Biochemist: This site mixes exposed greasy side chains with polar groups that are costly to bury without a partner. How does an antibody Fv satisfy both? The target is the molybdopterin synthase sulfur carrier subunit from Bacteroidota: MKIHAFGAAKDITGSSLIDFPVEETFVKVKDLKSLLYAKYPDLTNLPSLAISVNLFYASEDTMVNKHDEVALIPPVSGG

The starting Fv is: VH: QVQLQQSGPELVRPGASVKMSCKASGYTFTKYYMHWVKQRPGQALEWIGMIIPESGIVTLNQKFRGKATLNVDKSSNTAYMQLSSLTSEDSAVYYCARITYSNSYWGQGTTLTVSS VL: DIQMTQSPASLSASVGETVTITCRASENLQGFLTWYQQKQGKSPQLLVYNLDNLAEGVPSRFSGSGSGTQFSLKINSLQPEDFGGYFCQHLNMKTSTFGGGTKLEVK

The predicted pose of the binder on its target:
Amino acid sequence: MKIHAFGAAKDITGSSLIDFPVEETFVKVKDLKSLLYAKYPDLTNLPSLAISVNLFYASEDTMVNKHDEVALIPPVSGG
Amino acid sequence: QVQLQQSGPELVRPGASVKMSCKASGYTFTKYYMHWVKQRPGQALEWIGMIIPESGIVTLNQKFRGKATLNVDKSSNTAYMQLSSLTSEDSAVYYCARITYSNSYWGQGTTLTVSS
Amino acid sequence: DIQMTQSPASLSASVGETVTITCRASENLQGFLTWYQQKQGKSPQLLVYNLDNLAEGVPSRFSGSGSGTQFSLKINSLQPEDFGGYFCQHLNMKTSTFGGGTKLEVK
């Protein structure tokens, strides 16, 4: 799936748009976050990280498919 | 193909209200925010606000609180904006837009002229 | 609220020149930055989404860049069709803010 990153999250992923392959047709946001932390350990250095799905904040139990627009929402931070 | 078709131009007197529409087609209307944007002649774009079509929840730019009212009709895939207490400062082109991370689709604009 | 300061407000250039338009955010962005082109009397058209990704059909002479509070749109080797208006936009899940715009005119 394609995942958008900006701000502090982009600095960690190295790209504004990452290709993040997932074997499942659907994945929970909770499980997606675990996979993301495994690939990008420095995301754990952010005070918080939220996931949006189609510009809506997603809960941990939200199911995501490969056609959804997913983004890493970093915490509000100073420059 | 995503299309946003806006209602035609409006000429109104100061103090009146106007309601304009934005009919969506080519996508699932309830899955995306609908945005409204103002542009006075020769001026920058100004964000008015957005509405979640599924729930009807609205977020407005504070500048437009009391001025703009956003609604949807899910059965007709149509978004509406009402502007109240019109003044000459409200004369502008108003756009509806479906904006996502990787795409934006804009209506053709509705021209509002407020004339005494 | 995040303010977007776009510069220059107007720019004169010749075909074949390279130009750069900038947007500065009042604080680190909470959302993503997008660039639009707008021709006189037309709706805005997407050029670059989420900082540096070209929209469908946009020529490679356009590029976006930046980080933190400083962002740029670069147009290499200007073509006649590139003259017009340009806007940046910040968007997150709560608000949006547009830059003041840049009018790119033929010299």
């Amino acid at each position: 799936m394609k995942i958008h990153a900006f701000g502090a999250a982009k600095d960690i992923t190295g790209s504004s748009l990452i290709d993040f392959p997932v074997e499942e047709t659907f994945v929970k946001v909770k499980d997606l976050k675990s996979l993301l932390y495994a690939k990008y350990p420095d995301l754990t250095n952010l005070p918080s990280l939220a996931i949006s799905v189609n510009l809506f904040y997603a809960s941990e139990d939200t199911m995501v498919n490969k056609h959804d627009e997913v983004a890493l929402i970093p915490p509000v931070s100073g420059g | 193909q995503v299309q946003l078709q806006q209602s035609g131009p409006e000429l109104v007197r100061p103090g009146a209200s106007v309601k304009m529409s934005c009919k969506a087609s080519g996508y699932t209307f309830t899955k995306y925010y609908m945005h409204w944007v103002k542009q006075r002649p020769g001026q920058a774009l100004e964000w008015i606000g957005m509405i979640i079509p599924e729930s009807g929840i609205v977020t407005l730019n504070q500048k437009f609180r009391g001025k703009a009212t956003l609604n949807v009709d899910k059965s007709s895939n149509t978004a509406y904006m009402q502007l109240s207490s019109l003044t000459s400062e409200d004369s502008a082109v108003y756009y509806c837009a479906r904006i996502t991370y990787s795409n934006s689709y804009w209506g053709q604009g509705t021209t509002l002229t407020v004339s005494s | 609220d995040i303010q977007m300061t776009q510069s220059p407000a107007s720019l004169s250039a010749s075909v074949g020149e390279t130009v750069t338009i900038t947007c500065r955010a009042s604080e680190n962005l909470q959302g993503f930055l997008t660039w639009y082109q707008q021709k006189q009397g037309k709706s805005p058209q997407l050029l670059v989404y989420n900082l540096d990704n070209l929209a469908e059909g946009v020529p490679s002479r356009f590029s976006g860049s930046g980080s933190g509070t400083q962002f740029s749109l670069k147009i290499n080797s200007l073509q006649p069709e590139d003259f017009g208006g340009y806007f940046c936009q910040h968007l997150n899940m709560k608000t949006s803010t547009f830059g003041g715009g840049t009018k790119l005119e033929v010299k």

Structural biologist: Every structure and binding verdict here is computed, not measured. H: and L: mark the heavy and light chains, each numbered sequentially, and unprefixed residues are the target's. Each trial is compared with the reference, the best design so far.

Biochemist: Evaluate H:Ile52Asn: better binder, worse, or equivalent?

Structural biologist: Equivalent, by prediction, so the reference stays. In CDR-H2, asparagine rests against Phe56 as isoleucine does, suggesting that this contact needn't be hydrophobic.

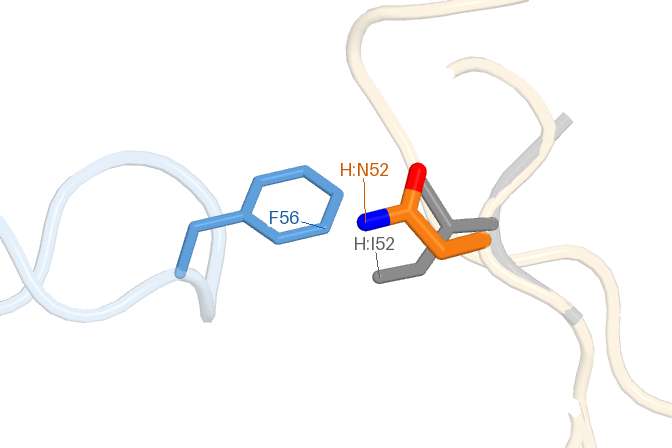
H:Ile52Asn beside Phe56, with the old side chain gray, the new one orange and target residues blue. Dashes in these pictures mark polar contacts in a single prediction; the text counts only contacts that most of the models share.

Biochemist: Is L:Asn50Leu tolerated without loss of affinity?

Structural biologist: No, predicted affinity drops. This CDR-L2 asparagine hydrogen-bonds with Ser16, and leucine has no polar side chain to offer. That may matter, but the variant has no reliable placement.

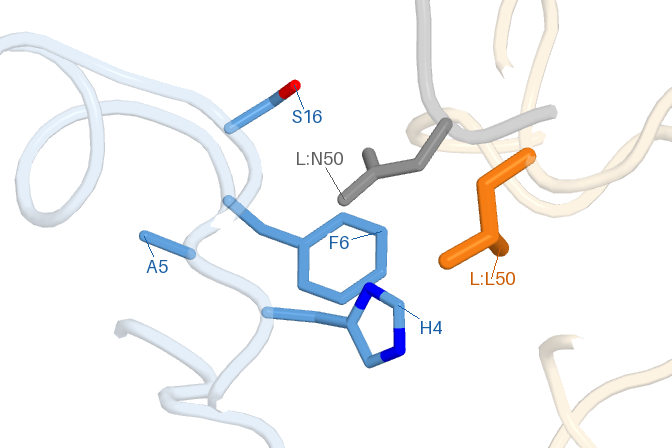
L:Asn50Leu near His4, Phe6 and Ser16.

Biochemist: If we make H:Ser104His, do we lose affinity?

Structural biologist: No, predicted affinity holds. Neither residue steadily reaches the target from CDR-H3. Neighbouring H:Asn103 gains a hydrogen bond to Glu69, but serine stays.

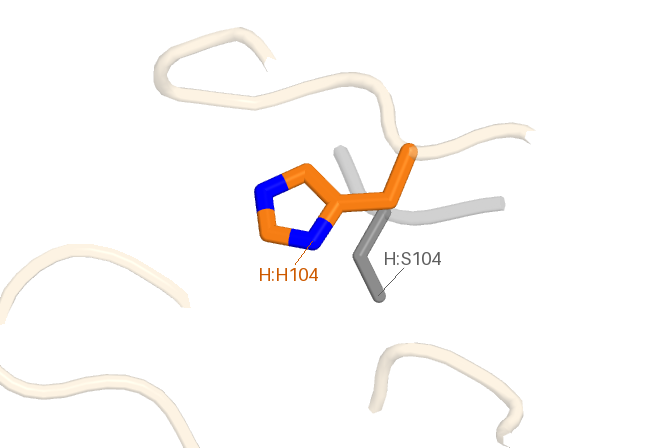
H:Ser104His, with no target residue close enough to draw.

Biochemist: Is L:Met93Trp likely to make the binder stickier?

Structural biologist: No, it is predicted to be unchanged. Methionine in CDR-L3 lies against Ser52, Leu55, Phe56 and Tyr57. Tryptophan keeps Tyr57 and trades the rest for Phe6 and Ile73, apparently an even exchange, and isn't adopted.

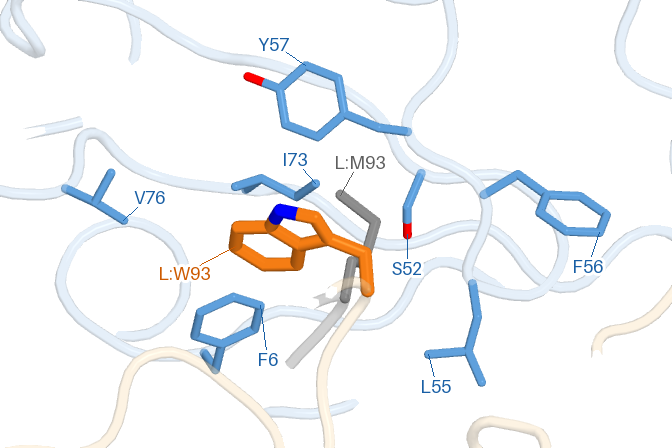
L:Met93Trp among Phe6, Leu55, Tyr57 and Ile73.

Biochemist: Does L:Asn50Asp show enhanced affinity over the reference?

Structural biologist: No, diminished in the prediction, with no trustworthy pose. Aspartate matches asparagine's shape but adds charge and lacks its side-chain donor. Taken with leucine, that suggests a preference for the neutral amide.

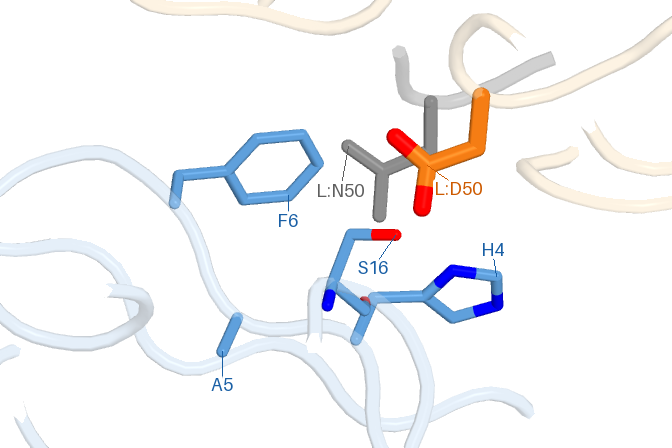
L:Asn50Asp near His4, Phe6 and Ser16.

Biochemist: Suppose L:Phe32Met were present. Would the binder be poorer?

Structural biologist: No, it is predicted to be better and becomes the reference. The CDR-L1 phenylalanine only grazes Phe6 and Leu55, whereas methionine settles against Phe6, as H:Tyr101 and L:Asn50 now do too. A flexible chain probably fits around that ring more easily.

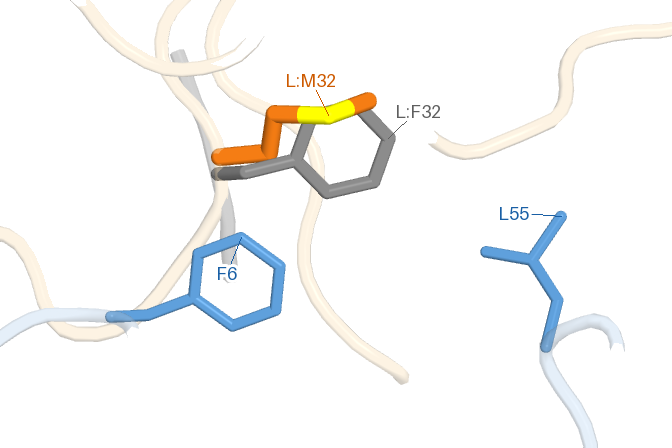
L:Phe32Met with Phe6 and Leu55.

Biochemist: Evaluate H:Ser102Gly + L:Gly31Trp + L:Met93Ile: better, worse, or equivalent?

Structural biologist: Far worse, as predicted, with no dependable complex. Glycine removes a hydroxyl that bonds to Glu69, tryptophan may crowd Phe6, and isoleucine puts a branch beside Leu55 and Tyr57. Their effects can't be separated.

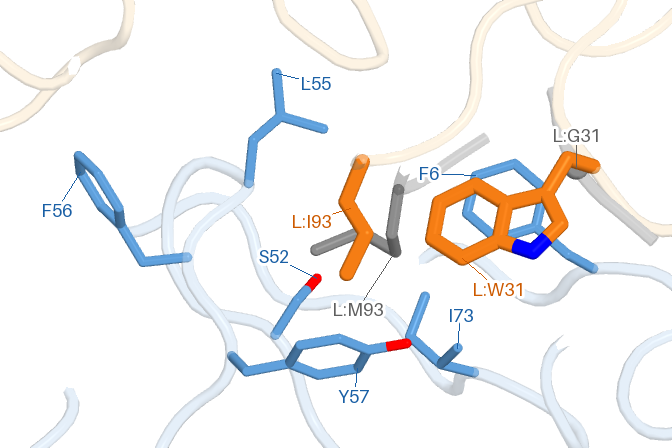
L:Met93Ile and L:Gly31Trp near Phe6, Leu55 and Tyr57.

Biochemist: Is H:Lys31Tyr + H:Tyr32Phe + H:Ile52Leu tolerated?

Structural biologist: No, predicted affinity falls steeply. The CDR-H1 pair skims the Asn54 loop before and after, and leucine still meets Phe56. L:Asn50 loses a hydrogen bond to His4, but these small shifts hardly explain such a drop.

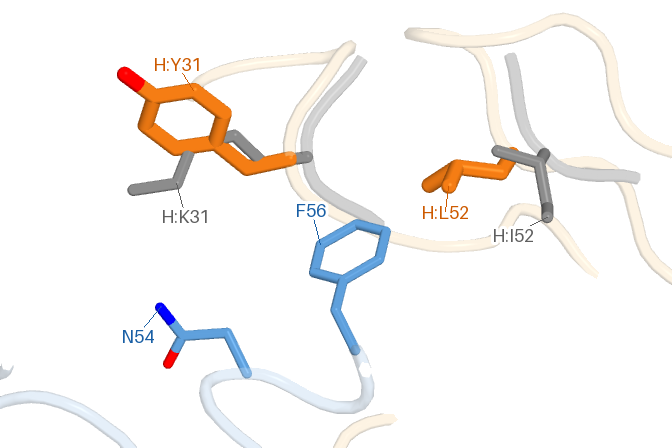
H:Lys31Tyr and H:Ile52Leu near Asn54 and Phe56.

Biochemist: If we make H:Ile52Trp + H:Thr100His + L:Asn53Tyr, do we lose affinity?

Structural biologist: Yes, predicted affinity falls sharply, and the placement is uncertain. In the reference these residues touch Phe56, bond to Glu69 and bond to Ser16, respectively. All grow into rings, so crowding is plausible.

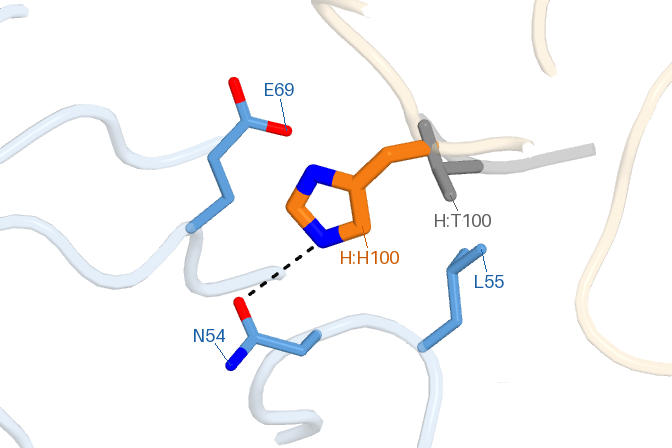
H:Thr100His near Asn54, Leu55 and Glu69.

Biochemist: Is H:Lys31Arg + L:Gly31Leu + L:Asn50Ser likely to be stickier?

Structural biologist: No, likely less sticky. Arginine gains a salt bridge to Asp68 and leucine reaches Phe6. But serine loses the hydrogen bonds to His4 and Ser16, while L:Leu51 lets go of Lys10 and L:Asp52 of Ser16. Loosening CDR-L2 may outweigh the gains.

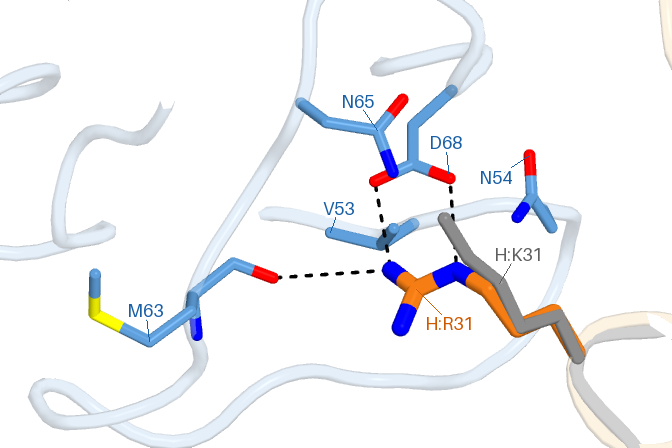
H:Lys31Arg near Asn54, Met63 and Asp68, with the old binder laid onto the new pose.

Biochemist: Does H:Ile52Phe + H:Tyr101Asn + H:Ser102His enhance affinity?

Structural biologist: No, predicted affinity is greatly diminished, and no convincing pose emerges. The tyrosine in CDR-H3 spans His4, Phe6, Leu55 and Ala71, which asparagine probably cannot cover. The serine hydroxyl at Glu69 goes too, and a ring arrives beside Phe56, so the cause is unresolved.

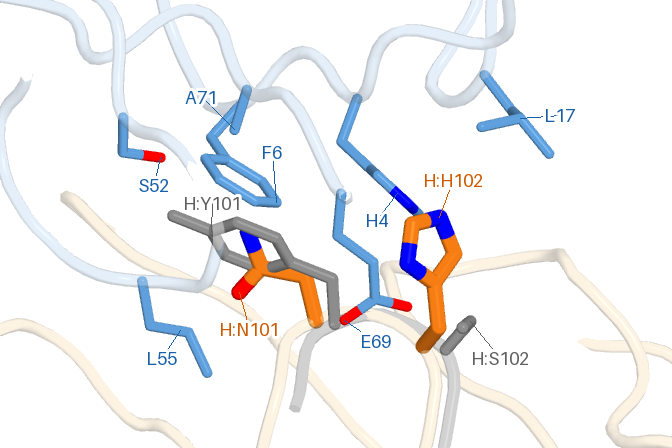
H:Tyr101Asn and H:Ser102His near Phe6, Leu55 and Glu69, with the variant laid onto the earlier pose.

Biochemist: Suppose L:Met93Pro were present. Would the binder be poorer?

Structural biologist: Yes, poorer by prediction, so methionine stays. Proline keeps Leu55, Phe56, Tyr57 and Ile73 but gives up Ser52. L:Leu91 gains Leu55 as H:Thr100 loses it. These contacts offer no clear explanation.

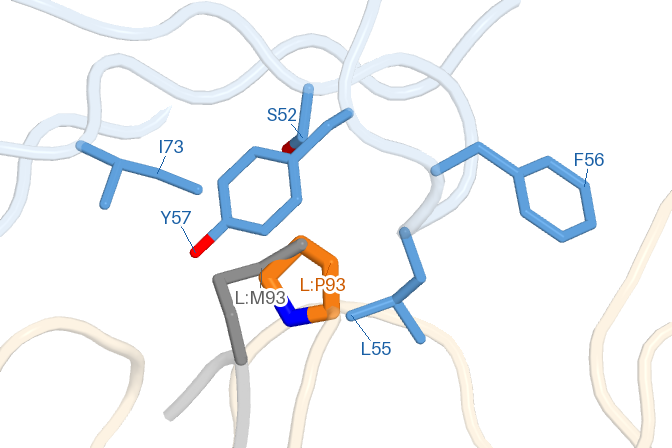
L:Met93Pro among Ser52, Leu55, Tyr57 and Ile73.

Biochemist: Evaluate H:Thr100Ile + H:Tyr101Phe + L:Gln30Phe: better, worse, or equivalent?

Structural biologist: A better predicted binder, and the new reference. Isoleucine gives up threonine's hydrogen bond to Glu69 and lies against that residue and Asn54. H:Phe101 loses His4 and the bond to Ser52 but keeps Phe6, Leu55, Ala71 and its backbone bond to Glu69. L:Phe30 swaps glutamine's contacts with Ala8 and Pro74 for Val76 and Ser77.

Nonpolar burial may repay the lost hydrogen bonds, including those between L:Asn50 and Ser16, though no single substitution can be credited.

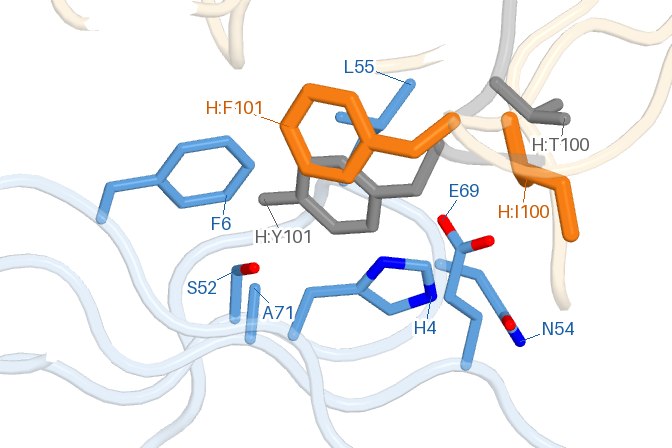
H:Tyr101Phe and H:Thr100Ile near Phe6, Asn54, Leu55 and Glu69.

Biochemist: Is H:Phe101Trp + L:Phe30Thr + L:Asn50His tolerated?

Structural biologist: No, the predicted loss is large, with no credible pose. Tryptophan may overfill the space by Leu55 and Ala71, threonine offers Val76 less surface, and histidine replaces the amide bonded to His4. Any could contribute.

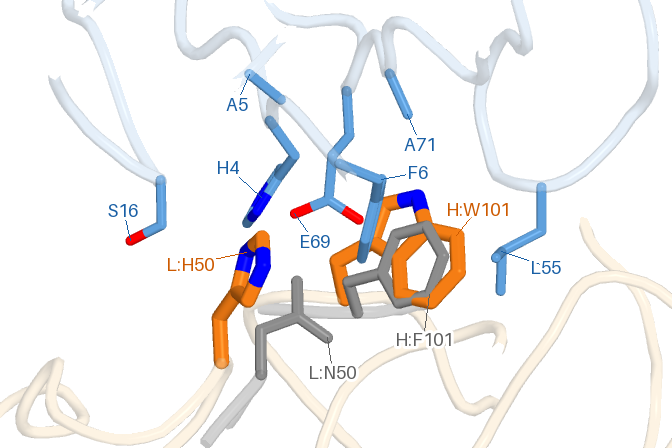
H:Phe101Trp and L:Asn50His near His4, Phe6, Leu55 and Ala71.

Biochemist: If we make H:Tyr33Val, do we lose affinity?

Structural biologist: No, predicted affinity is kept, and the reference stands. Valine in CDR-H1 retains Phe56 and releases Leu55, perhaps cheaply because other residues cover it.

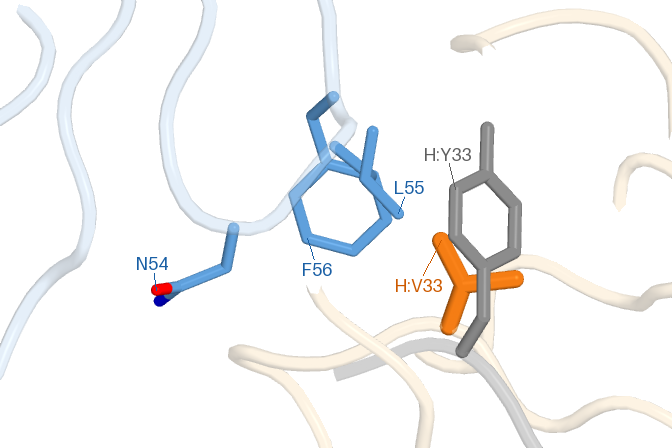
H:Tyr33Val beside Leu55 and Phe56.

Biochemist: Is L:Met93Pro likely to make the current reference stickier?

Structural biologist: Yes, likely stickier, and it becomes the reference. Proline again drops Ser52 while holding Leu55, Tyr57 and Ile73. Now H:Phe101 also reaches Ile73, and L:Ile2 and L:Glu27 engage Ser77, though L:Phe30 leaves Val76. Since the same substitution fares worse earlier, the rigid ring's value seems to depend on its neighbours.

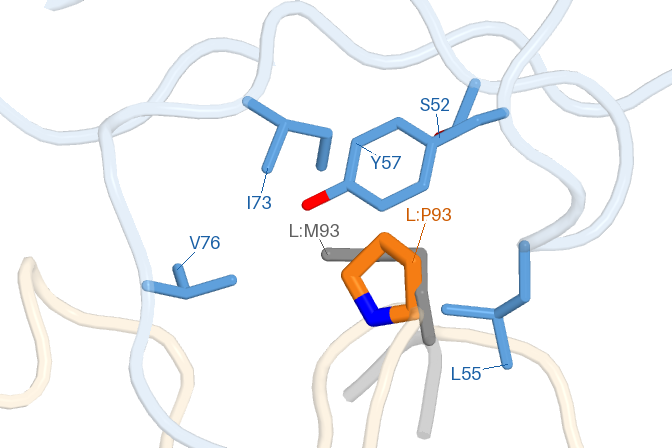
L:Met93Pro among Leu55, Tyr57, Ile73 and Val76.

Biochemist: Does L:Asn92Thr show enhanced affinity?

Structural biologist: No, comparable in the prediction, so asparagine stays. Threonine in CDR-L3 keeps Val76 but loses the hydrogen bond to the Ser77 backbone, and other contacts with Ser77 and Gly78 lapse. The tip of this tail appears forgiving.

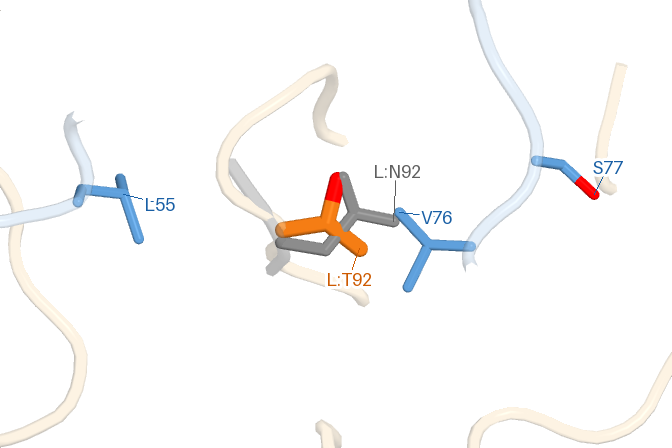
L:Asn92Thr near Leu55, Val76 and Ser77.

Biochemist: Which design is best overall?

Structural biologist: The one with H:Thr100Ile + H:Tyr101Phe + L:Gln30Phe + L:Phe32Met + L:Met93Pro, predicted to bind far better than the start, with a confidently modelled interface: VH: QVQLQQSGPELVRPGASVKMSCKASGYTFTKYYMHWVKQRPGQALEWIGMIIPESGIVTLNQKFRGKATLNVDKSSNTAYMQLSSLTSEDSAVYYCARIIFSNSYWGQGTTLTVSS VL: DIQMTQSPASLSASVGETVTITCRASENLFGMLTWYQQKQGKSPQLLVYNLDNLAEGVPSRFSGSGSGTQFSLKINSLQPEDFGGYFCQHLNPKTSTFGGGTKLEVK

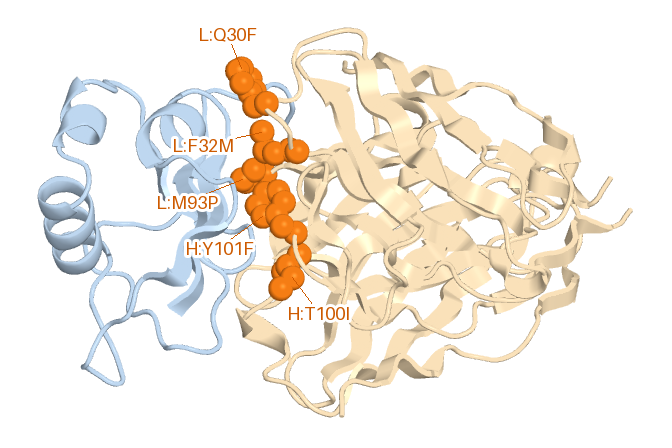
The final complex, with the target pale blue, the binder pale orange and changed side chains as orange spheres.

Biochemist: What does this target want from a binder?

Structural biologist: The predictions favor fitted nonpolar cover over Phe6, Leu55, Ala71 and Ile73, with a phenyl ring such as H:Phe101 at the centre and flexible L:Met32 against Phe6. H:Ile100 and L:Phe30 flank them, supported only as a group with H:Phe101. L:Pro93 suits the Tyr57 patch once that group is present.

They also favor keeping polar partners: H:Ser102 and the H:Phe101 backbone for Glu69, L:Asn53 for Ser16, and especially the neutral amide of L:Asn50, which ends up bonded to His4. H:Tyr33, H:Ile52, H:Ser104 and L:Asn92 each accept the substitution tried alone. The predictions argue against replacing L:Asn50, against combinations that greatly shrink or enlarge the central ring, and against adding several bulky rings at once.